Interviewer: What surface of the target does the binder cover?

Designer: A largely helical face with adjoining loops, plus the C-terminal tail. The target is a putative PIN-family toxin from a bacterial toxin-antitoxin system, and the binder is a nanobody. Every structure and binding effect here is computed, not measured.

Interviewer: The target sequence is: MRVMLDTNVLISMALFPNPQVLRIMEVVTWKYDLVISTYVIDEFREVVARKFPGYLSSVDRFLARLDYESAVMPLHIPENLYQIRDPNDYPILYAATHSNVDIFVTGDKDFADVRLTYPEILTPAEFLERYADGKSIVE

The starting nanobody is: EVQLVESGGGLVQAGGSLRLFCAASGFTFSDYNFAWLRQAPGKRREWVALISIPDITYYADSVKDRFTISRDNAKNTVSLQMNSLKPEDTAIYFCARIDLDGSFLWGQGTQVTVSS

Computed backbone of the complex, before any changes:
Amino acid sequence: MRVMLDTNVLISMALFPNPQVLRIMEVVTWKYDLVISTYVIDEFREVVARKFPGYLSSVDRFLARLDYESAVMPLHIPENLYQIRDPNDYPILYAATHSNVDIFVTGDKDFADVRLTYPEILTPAEFLERYADGKSIVE
Amino acid sequence: EVQLVESGGGLVQAGGSLRLFCAASGFTFSDYNFAWLRQAPGKRREWVALISIPDITYYADSVKDRFTISRDNAKNTVSLQMNSLKPEDTAIYFCARIDLDGSFLWGQGTQVTVSS
């Protein structure tokens, strides 16, 4: 089962883990295949360079050590495939639907208006409720 | 060799304070997030406090406002200041490096015993 994460989840994994994020890291890395699109990687680096510039080298080492598949995305995306409120989320939704992933994990509620049966679009909490089986070593 | 070594545990009366230390060696300390966890007899290990690379901290509800986690990148140490200790805080306390897969590299632990 292949799981894609959005940019904010990835930032939290690298720099600001909390107990919920730690459980996502455990479940995804031990049980599933982590997929990260080139759009998410580019946005992740851009956000860190702008908001957290002292940590860019830490982030680069994090990405180099993380076990994931990079989903290479095209420069040109067909227009009007999806109706979405924030145009900045359109490339992210395109990546989720064209990377052959089963699950897309995002905290952004704007994706709730997208009527898709595949992939599953879940919040971090919904993902853990459905796919974490209580095997964490920490409560 | 990668190592975490906890110290500062002991016996203390309820209402008292202790400061725990964790000395790290064998890896680039500033590249990692750290946590303190604890395990009471017959219970599962539970997280207590976490400190991220940019020094953002998180606390379990049971210790919030009593415990303070900190790190010193120059000394490669993580610390846990524990105030207003309760008998329920009695446990073995572990320092942990948080690895990329969400697992932990553990120290050996230090015993904290809070008498009533």
């Amino acid at each position: 089962m292949r799981v894609m994460l959005d940019t904010n989840v990835l930032i939290s994994m690298a720099l600001f883990p909390n107990p919920q994020v730690l459980r996502i890291m455990e479940v995804v890395t031990w049980k599933y295949d982590l997929v990260i699109s080139t759009y998410v990687i580019d946005e992740f680096r851009e956000v860190v360079a702008r908001k957290f510039p002292g940590y860019l080298s830490s982030v680069d080492r994090f990405l180099a050590r993380l076990d994931y598949e990079s989903a290479v995305m095209p420069l040109h995306i067909p227009e009007n495939l999806y109706q979405i409120r924030d145009p900045n989320d359109y490339p992210i939704l395109y990546a989720a639907t064209h990377s052959n992933v089963d699950i897309f994990v995002t905290g952004d509620k704007d994706f709730a208006d997208v009527r898709l049966t595949y992939p599953e679009i879940l919040t971090p909490a919904e993902f853990l409720e459905r796919y974490a089986d209580g095997k964490s070593i920490v409560e | 060799e990668v190592q975490l070594v906890e110290s500062g545990g002991g016996l203390v009366q309820a209402g008292g304070s202790l400061r725990l230390f964790c000395a790290a060696s064998g890896f680039t300390f500033s590249d990692y997030n750290f946590a303190w966890l604890r395990q009471a007899p017959g219970k599962r290990r539970e997280w207590v406090a976490l400190i991220s690379i940019p020094d953002i901290t998180y606390y379990a509800d049971s210790v919030k406002d009593r415990f303070t986690i900190s790190r010193d990148n120059a000394k490669n140490t993580v610390s846990l200041q524990m105030n207003s200790l309760k008998p329920e805080d009695t446990a073995i306390y572990f320092c942990a490096r948080i690895d990329l897969d969400g697992s932990f590299l553990w120290g050996q632990g230090t015993q904290v015993t809070v008498s009533s």

Numbering runs sequentially along each chain, with no antibody scheme. What does L100R do?

Designer: Binder L100, in CDR3, rests against target F62 and R65. The variant underperforms in silico, and no reliable pose emerges. Arginine probably suits this spot poorly because it brings positive charge to an aromatic ring and another arginine.

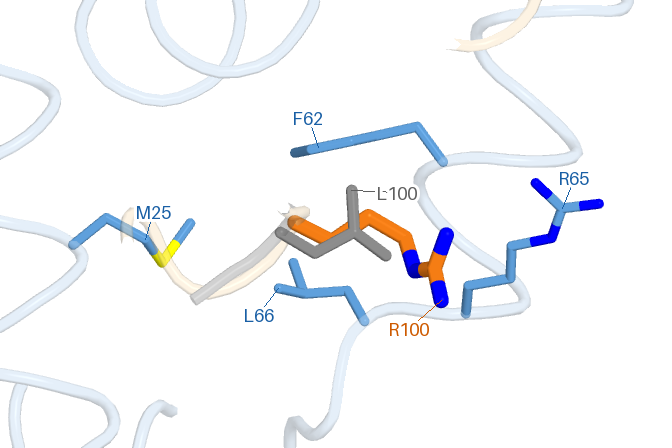
L100R near target M25, F62, R65 and L66, with the old side chain gray, the new one orange and target residues blue. Here and below, any dashes link polar atoms that lie close in one sampled model; some don't hold up in repeat predictions, and the text doesn't count them.

Interviewer: And Y32F together with S52A?

Designer: Y32, in CDR1, hydrogen-bonds to target R65, and S52, in CDR2, to the backbone of target L15. The pair comes out behind in the prediction, without a trustworthy pose. Each change removes a hydroxyl, so lost hydrogen bonding is plausible, but neither can be singled out.

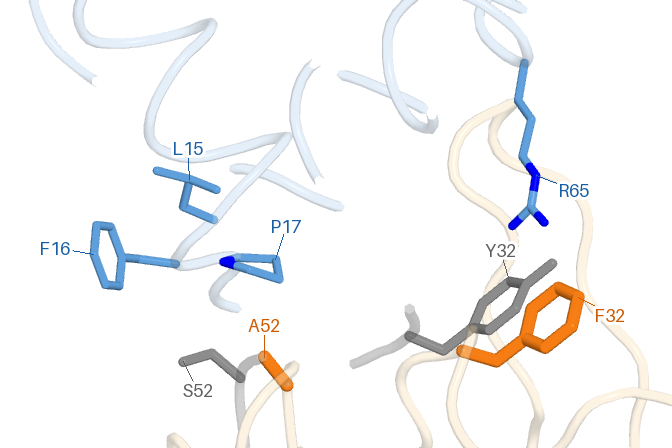
Y32F and S52A with target L15, F16, P17 and R65.

Interviewer: What about reversing a charge with D31K?

Designer: D31, in CDR1, lies against target R61 and forms a salt bridge with it. The variant scores level with the current lead, still the starting design. Lysine loses the bridge but keeps touching R61, which suggests the charge pairing is dispensable here.

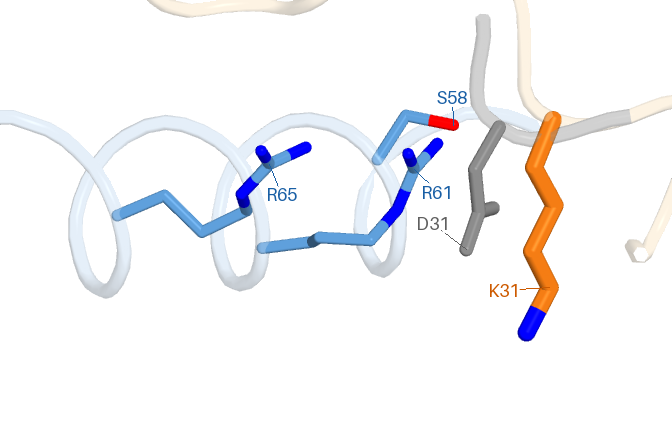
D31K with target S58, R61 and R65.

Interviewer: How does P54M fare?

Designer: P54, in CDR2, sits against target L15, F16 and Y55. Predicted binding is essentially unchanged, so proline stays. Methionine also reaches target F52, but apparently extra reach into this hydrophobic patch is not enough.

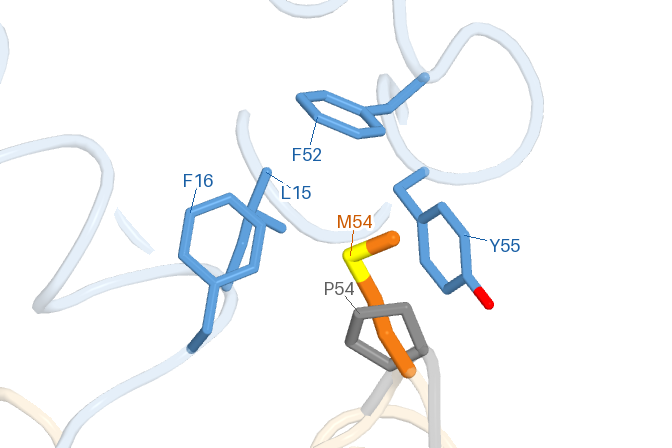
P54M with target L15, F16, F52 and Y55.

Interviewer: What happens with L100I and F104S?

Designer: L100 touches target F62 and R65, while F104, also in CDR3, covers I137 and V138 of the target's tail. The pair makes little difference in silico and is not kept. Isoleucine retains leucine's contacts and adds target L66, while serine has no stable partner. Both may be tolerated, or their effects may cancel.

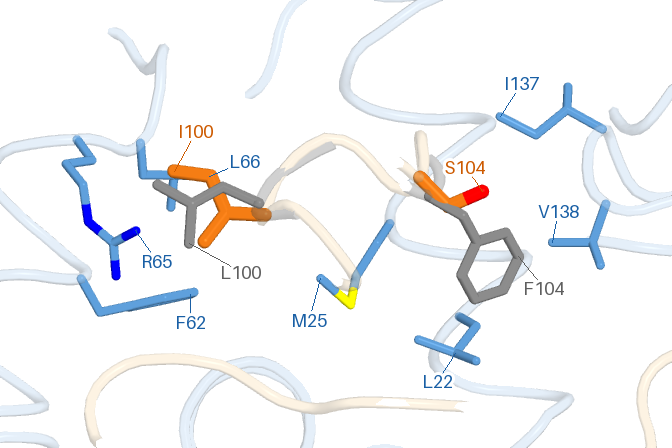
L100I and F104S with target residues including F62, R65, L66, I137 and V138.

Interviewer: And N33S?

Designer: N33, in CDR1, touches target P17. The prediction hardly moves, and asparagine stays. Serine touches P17 too, so either small polar residue seems to serve in this setting.

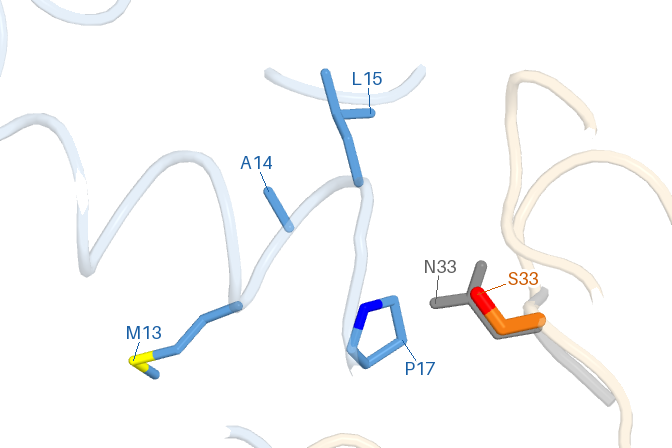
N33S with target M13, A14, L15 and P17.

Interviewer: What does S52W do?

Designer: It replaces the binder serine bonded to the backbone of target L15. The variant is a poorer predicted binder, and its placement is uncertain. Tryptophan lacks the hydroxyl and is probably too bulky so close to the target's main chain.

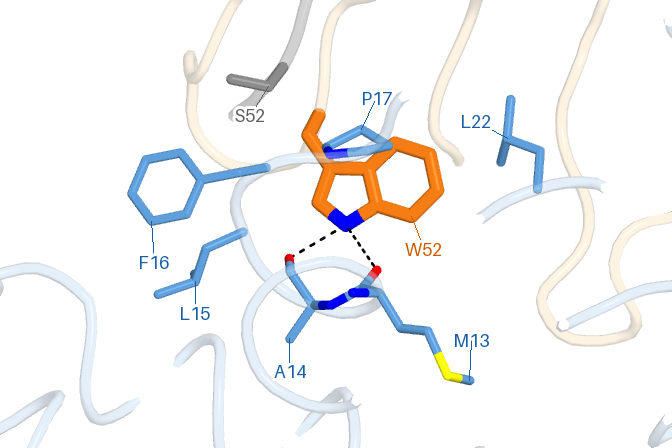
S52W with target residues including L15, F16 and P17.

Interviewer: What about P54I?

Designer: Again the proline against target L15, F16 and Y55 is replaced. This variant outperforms the start by a wide margin in silico and becomes the current lead. Isoleucine adds target F52, and new hydrogen bonds join binder D31 to target S58, binder N33 to the backbone of target M13, and the backbones of binder R45 and target E139. Methionine reaches the same hydrophobic residues without benefit, so isoleucine's compact, branched shape may seat the nanobody better.

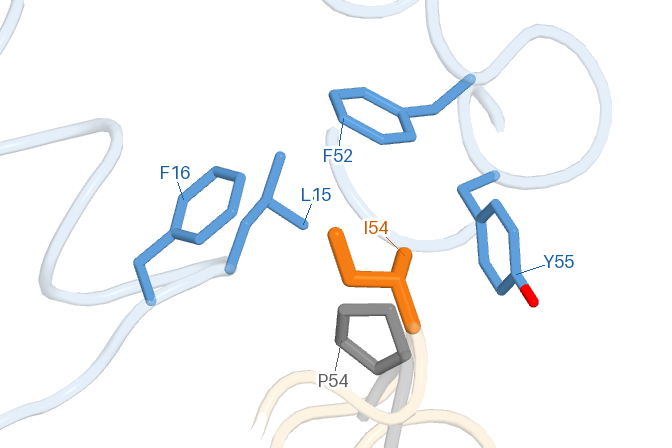
P54I with target L15, F16, F52 and Y55.

Interviewer: And I54L from there?

Designer: Binder I54 contacts target L15, F16, F52 and Y55. Leucine scores far below it, so isoleucine stays. The new side chain loses F16, and binder N33 and R44 lose their bonds to target M13, S136 and E139. As these residues are isomers, the position of the branch probably matters more than hydrophobicity alone.

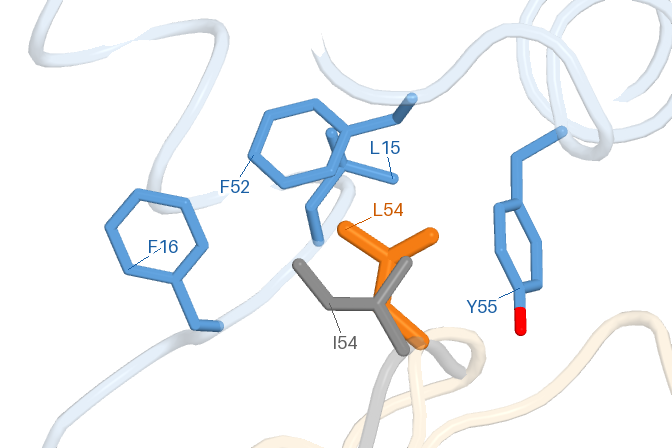
I54L with target L15, F16, F52 and Y55.

Interviewer: How does D31G fare?

Designer: Binder D31 now hydrogen-bonds to target S58 and keeps its salt bridge with R61. The change is expected to hurt badly. Glycine makes only a backbone hydrogen bond to target R65. Binder T28 and S30 pick up R61, but N33 loses target M13. Since lysine is tolerated in the starting design, the likelier problem is having no side chain, or a looser loop, rather than losing the charge.

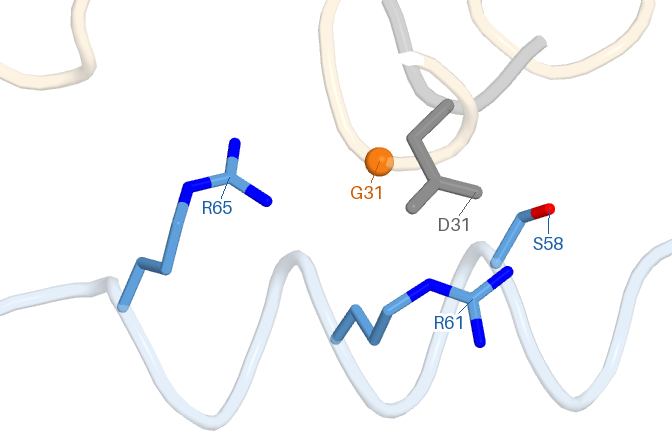
D31G with target S58, R61 and R65.

Interviewer: What about L50Q with D101S?

Designer: L50, in CDR2, touches target N18. D101, in CDR3, lies against target T29 and hydrogen-bonds through its backbone to E26 and T29. The variant falls far behind the current lead in the prediction. Glutamine bonds to the backbone of target P17, serine keeps only the T29 bond, and binder N33 loses its bonds to target M13 and A14. The new polar contact may not repay those losses, though the blame cannot be divided.

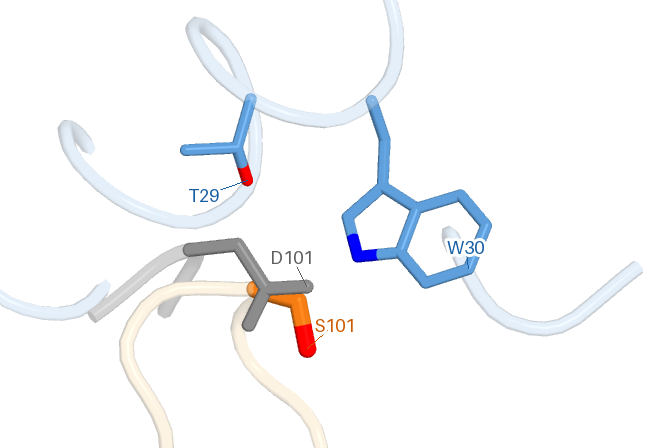
D101S with target T29 and W30.

Interviewer: And Y58W with G102T?

Designer: Binder Y58, in CDR2, rests on target P19, while G102, in CDR3, only grazes target M13, L22, M25 and E26. Together the changes come out ahead in the prediction, giving a new current lead. Tryptophan spans target N18 and P19, and threonine meets target T29 and W30. Both add surface, which plausibly improves the fit, but neither is assessed alone.

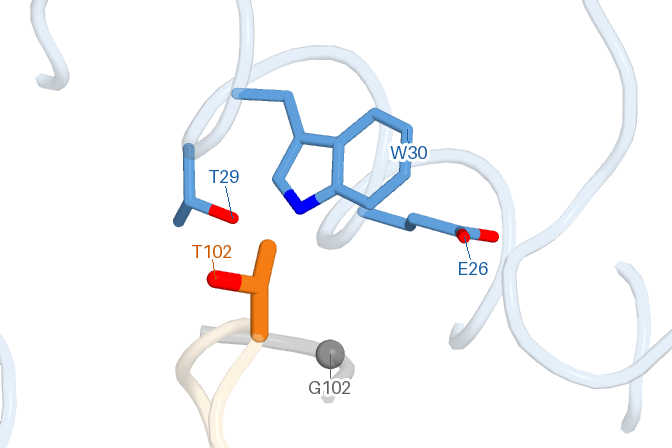
G102T with target E26, T29 and W30, the old binder laid onto the new pose.

Interviewer: What do S30N and I54R do?

Designer: Binder S30, in CDR1, just brushes target S58, and I54 occupies the patch formed by target L15, F16, F52 and Y55. The variant is a much poorer predicted binder. The pose shifts, asparagine finds no lasting contact, and arginine keeps only Y55. A charge in that hydrophobic patch is the natural suspect, although the pairing leaves this unproven.

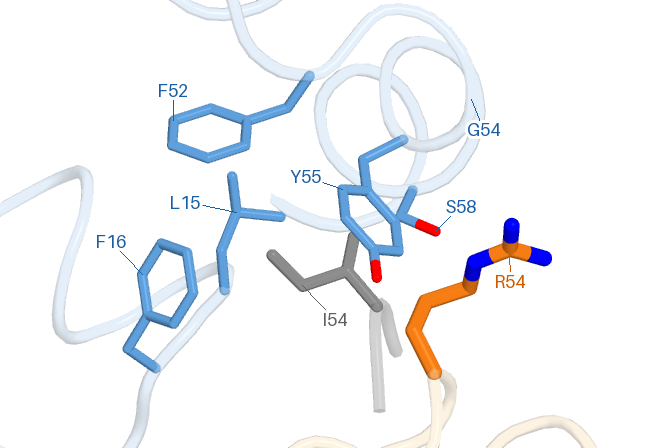
I54R with target residues including L15, F16, F52 and Y55.

Interviewer: And S30Y?

Designer: That replaces the same binder serine at the fringe of target S58. It scores about even with the current lead and is not carried forward. Even tyrosine only skims target S58 and R61, so the position seems peripheral.

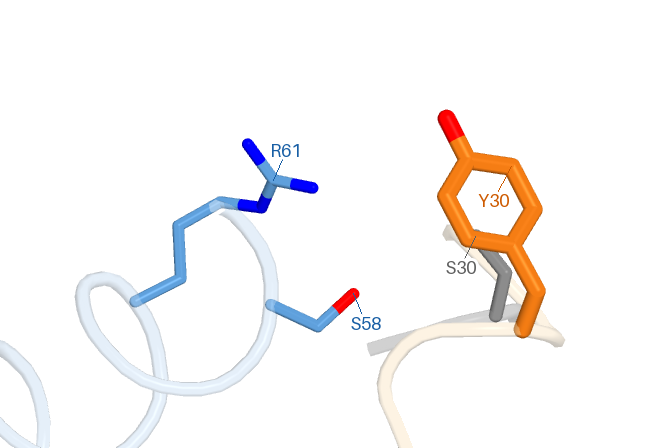
S30Y with target S58 and R61.

Interviewer: How does I56S fare?

Designer: I56, in CDR2, leans on target F16. Serine outperforms it in silico, and this variant becomes the current lead. It still touches F16, while binder I53 gains target F62, binder D99 gains target R65, and binder T102 loses its packing against target W30. A smaller side chain may let the loops settle, but the local contact does not explain the gain.

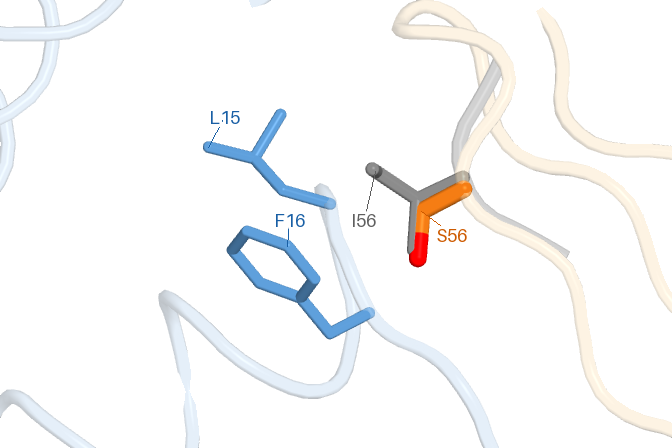
I56S with target L15 and F16.

Interviewer: What about S52T?

Designer: Binder S52 bonds to the backbone of target L15 and nestles against L15 and P17. The variant underperforms heavily in silico. Threonine keeps those contacts, yet binder N33 loses target M13 and binder L50 loses target N18. The extra methyl may nudge the neighbours out of place, which would fit a tight site that also rejects tryptophan.

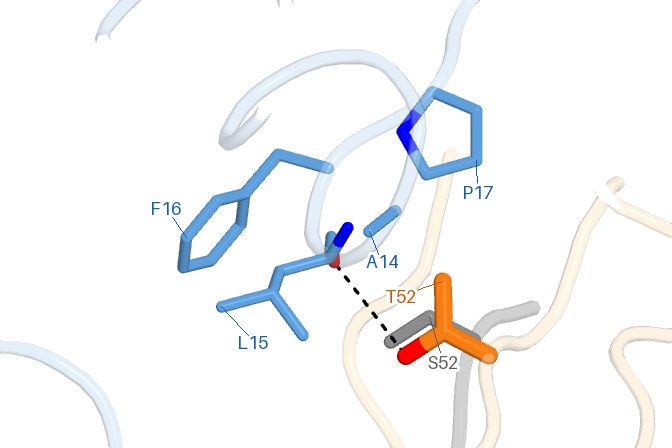
S52T with target A14, L15, F16 and P17.

Interviewer: Which design is best overall?

Designer: The one carrying P54I, I56S, Y58W and G102T. It is a far better predicted binder than the start, with a confidently modelled interface.

Its sequence is: EVQLVESGGGLVQAGGSLRLFCAASGFTFSDYNFAWLRQAPGKRREWVALISIIDSTWYADSVKDRFTISRDNAKNTVSLQMNSLKPEDTAIYFCARIDLDTSFLWGQGTQVTVSS

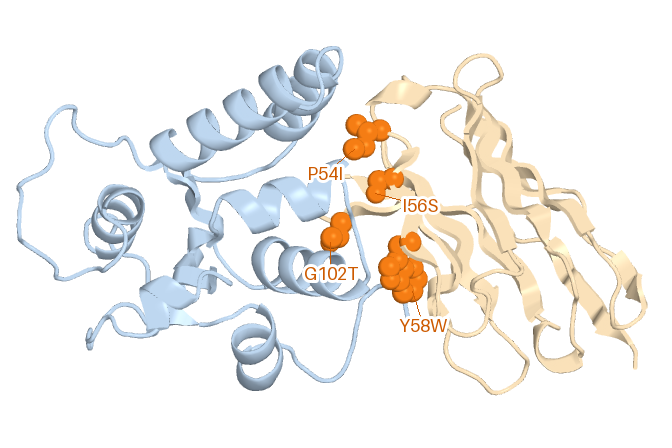
The final complex, with the target pale blue, the binder pale orange and side chains that differ from the start as orange spheres.

Interviewer: So what does this target want from a binder?

Designer: The predictions favor a closely fitted CDR2. Binder position 54 does best with isoleucine against target L15, F16, F52 and Y55, and position 52 with serine bonded to the L15 backbone. Serine beats isoleucine at 56. Tryptophan at 58, over target N18 and P19, and threonine at 102, beside target M25, E26 and W30, are favored as a pair.

Binder position 100 appears to suit an aliphatic side chain near target F62 and L66. Position 31 seems to need a side chain facing target S58 and R61, though not necessarily an acidic one. Binder N33 bonds to the backbone of target M13, a contact lost in several of the poorest variants.

The predictions argue against arginine at binder position 100, glycine at 31, threonine or tryptophan at 52, and leucine or probably arginine at 54. They also disfavor Y32F with S52A and L50Q with D101S. Around binder positions 52 and 54, even a conservative swap can be costly in the model, so match shape as well as chemistry.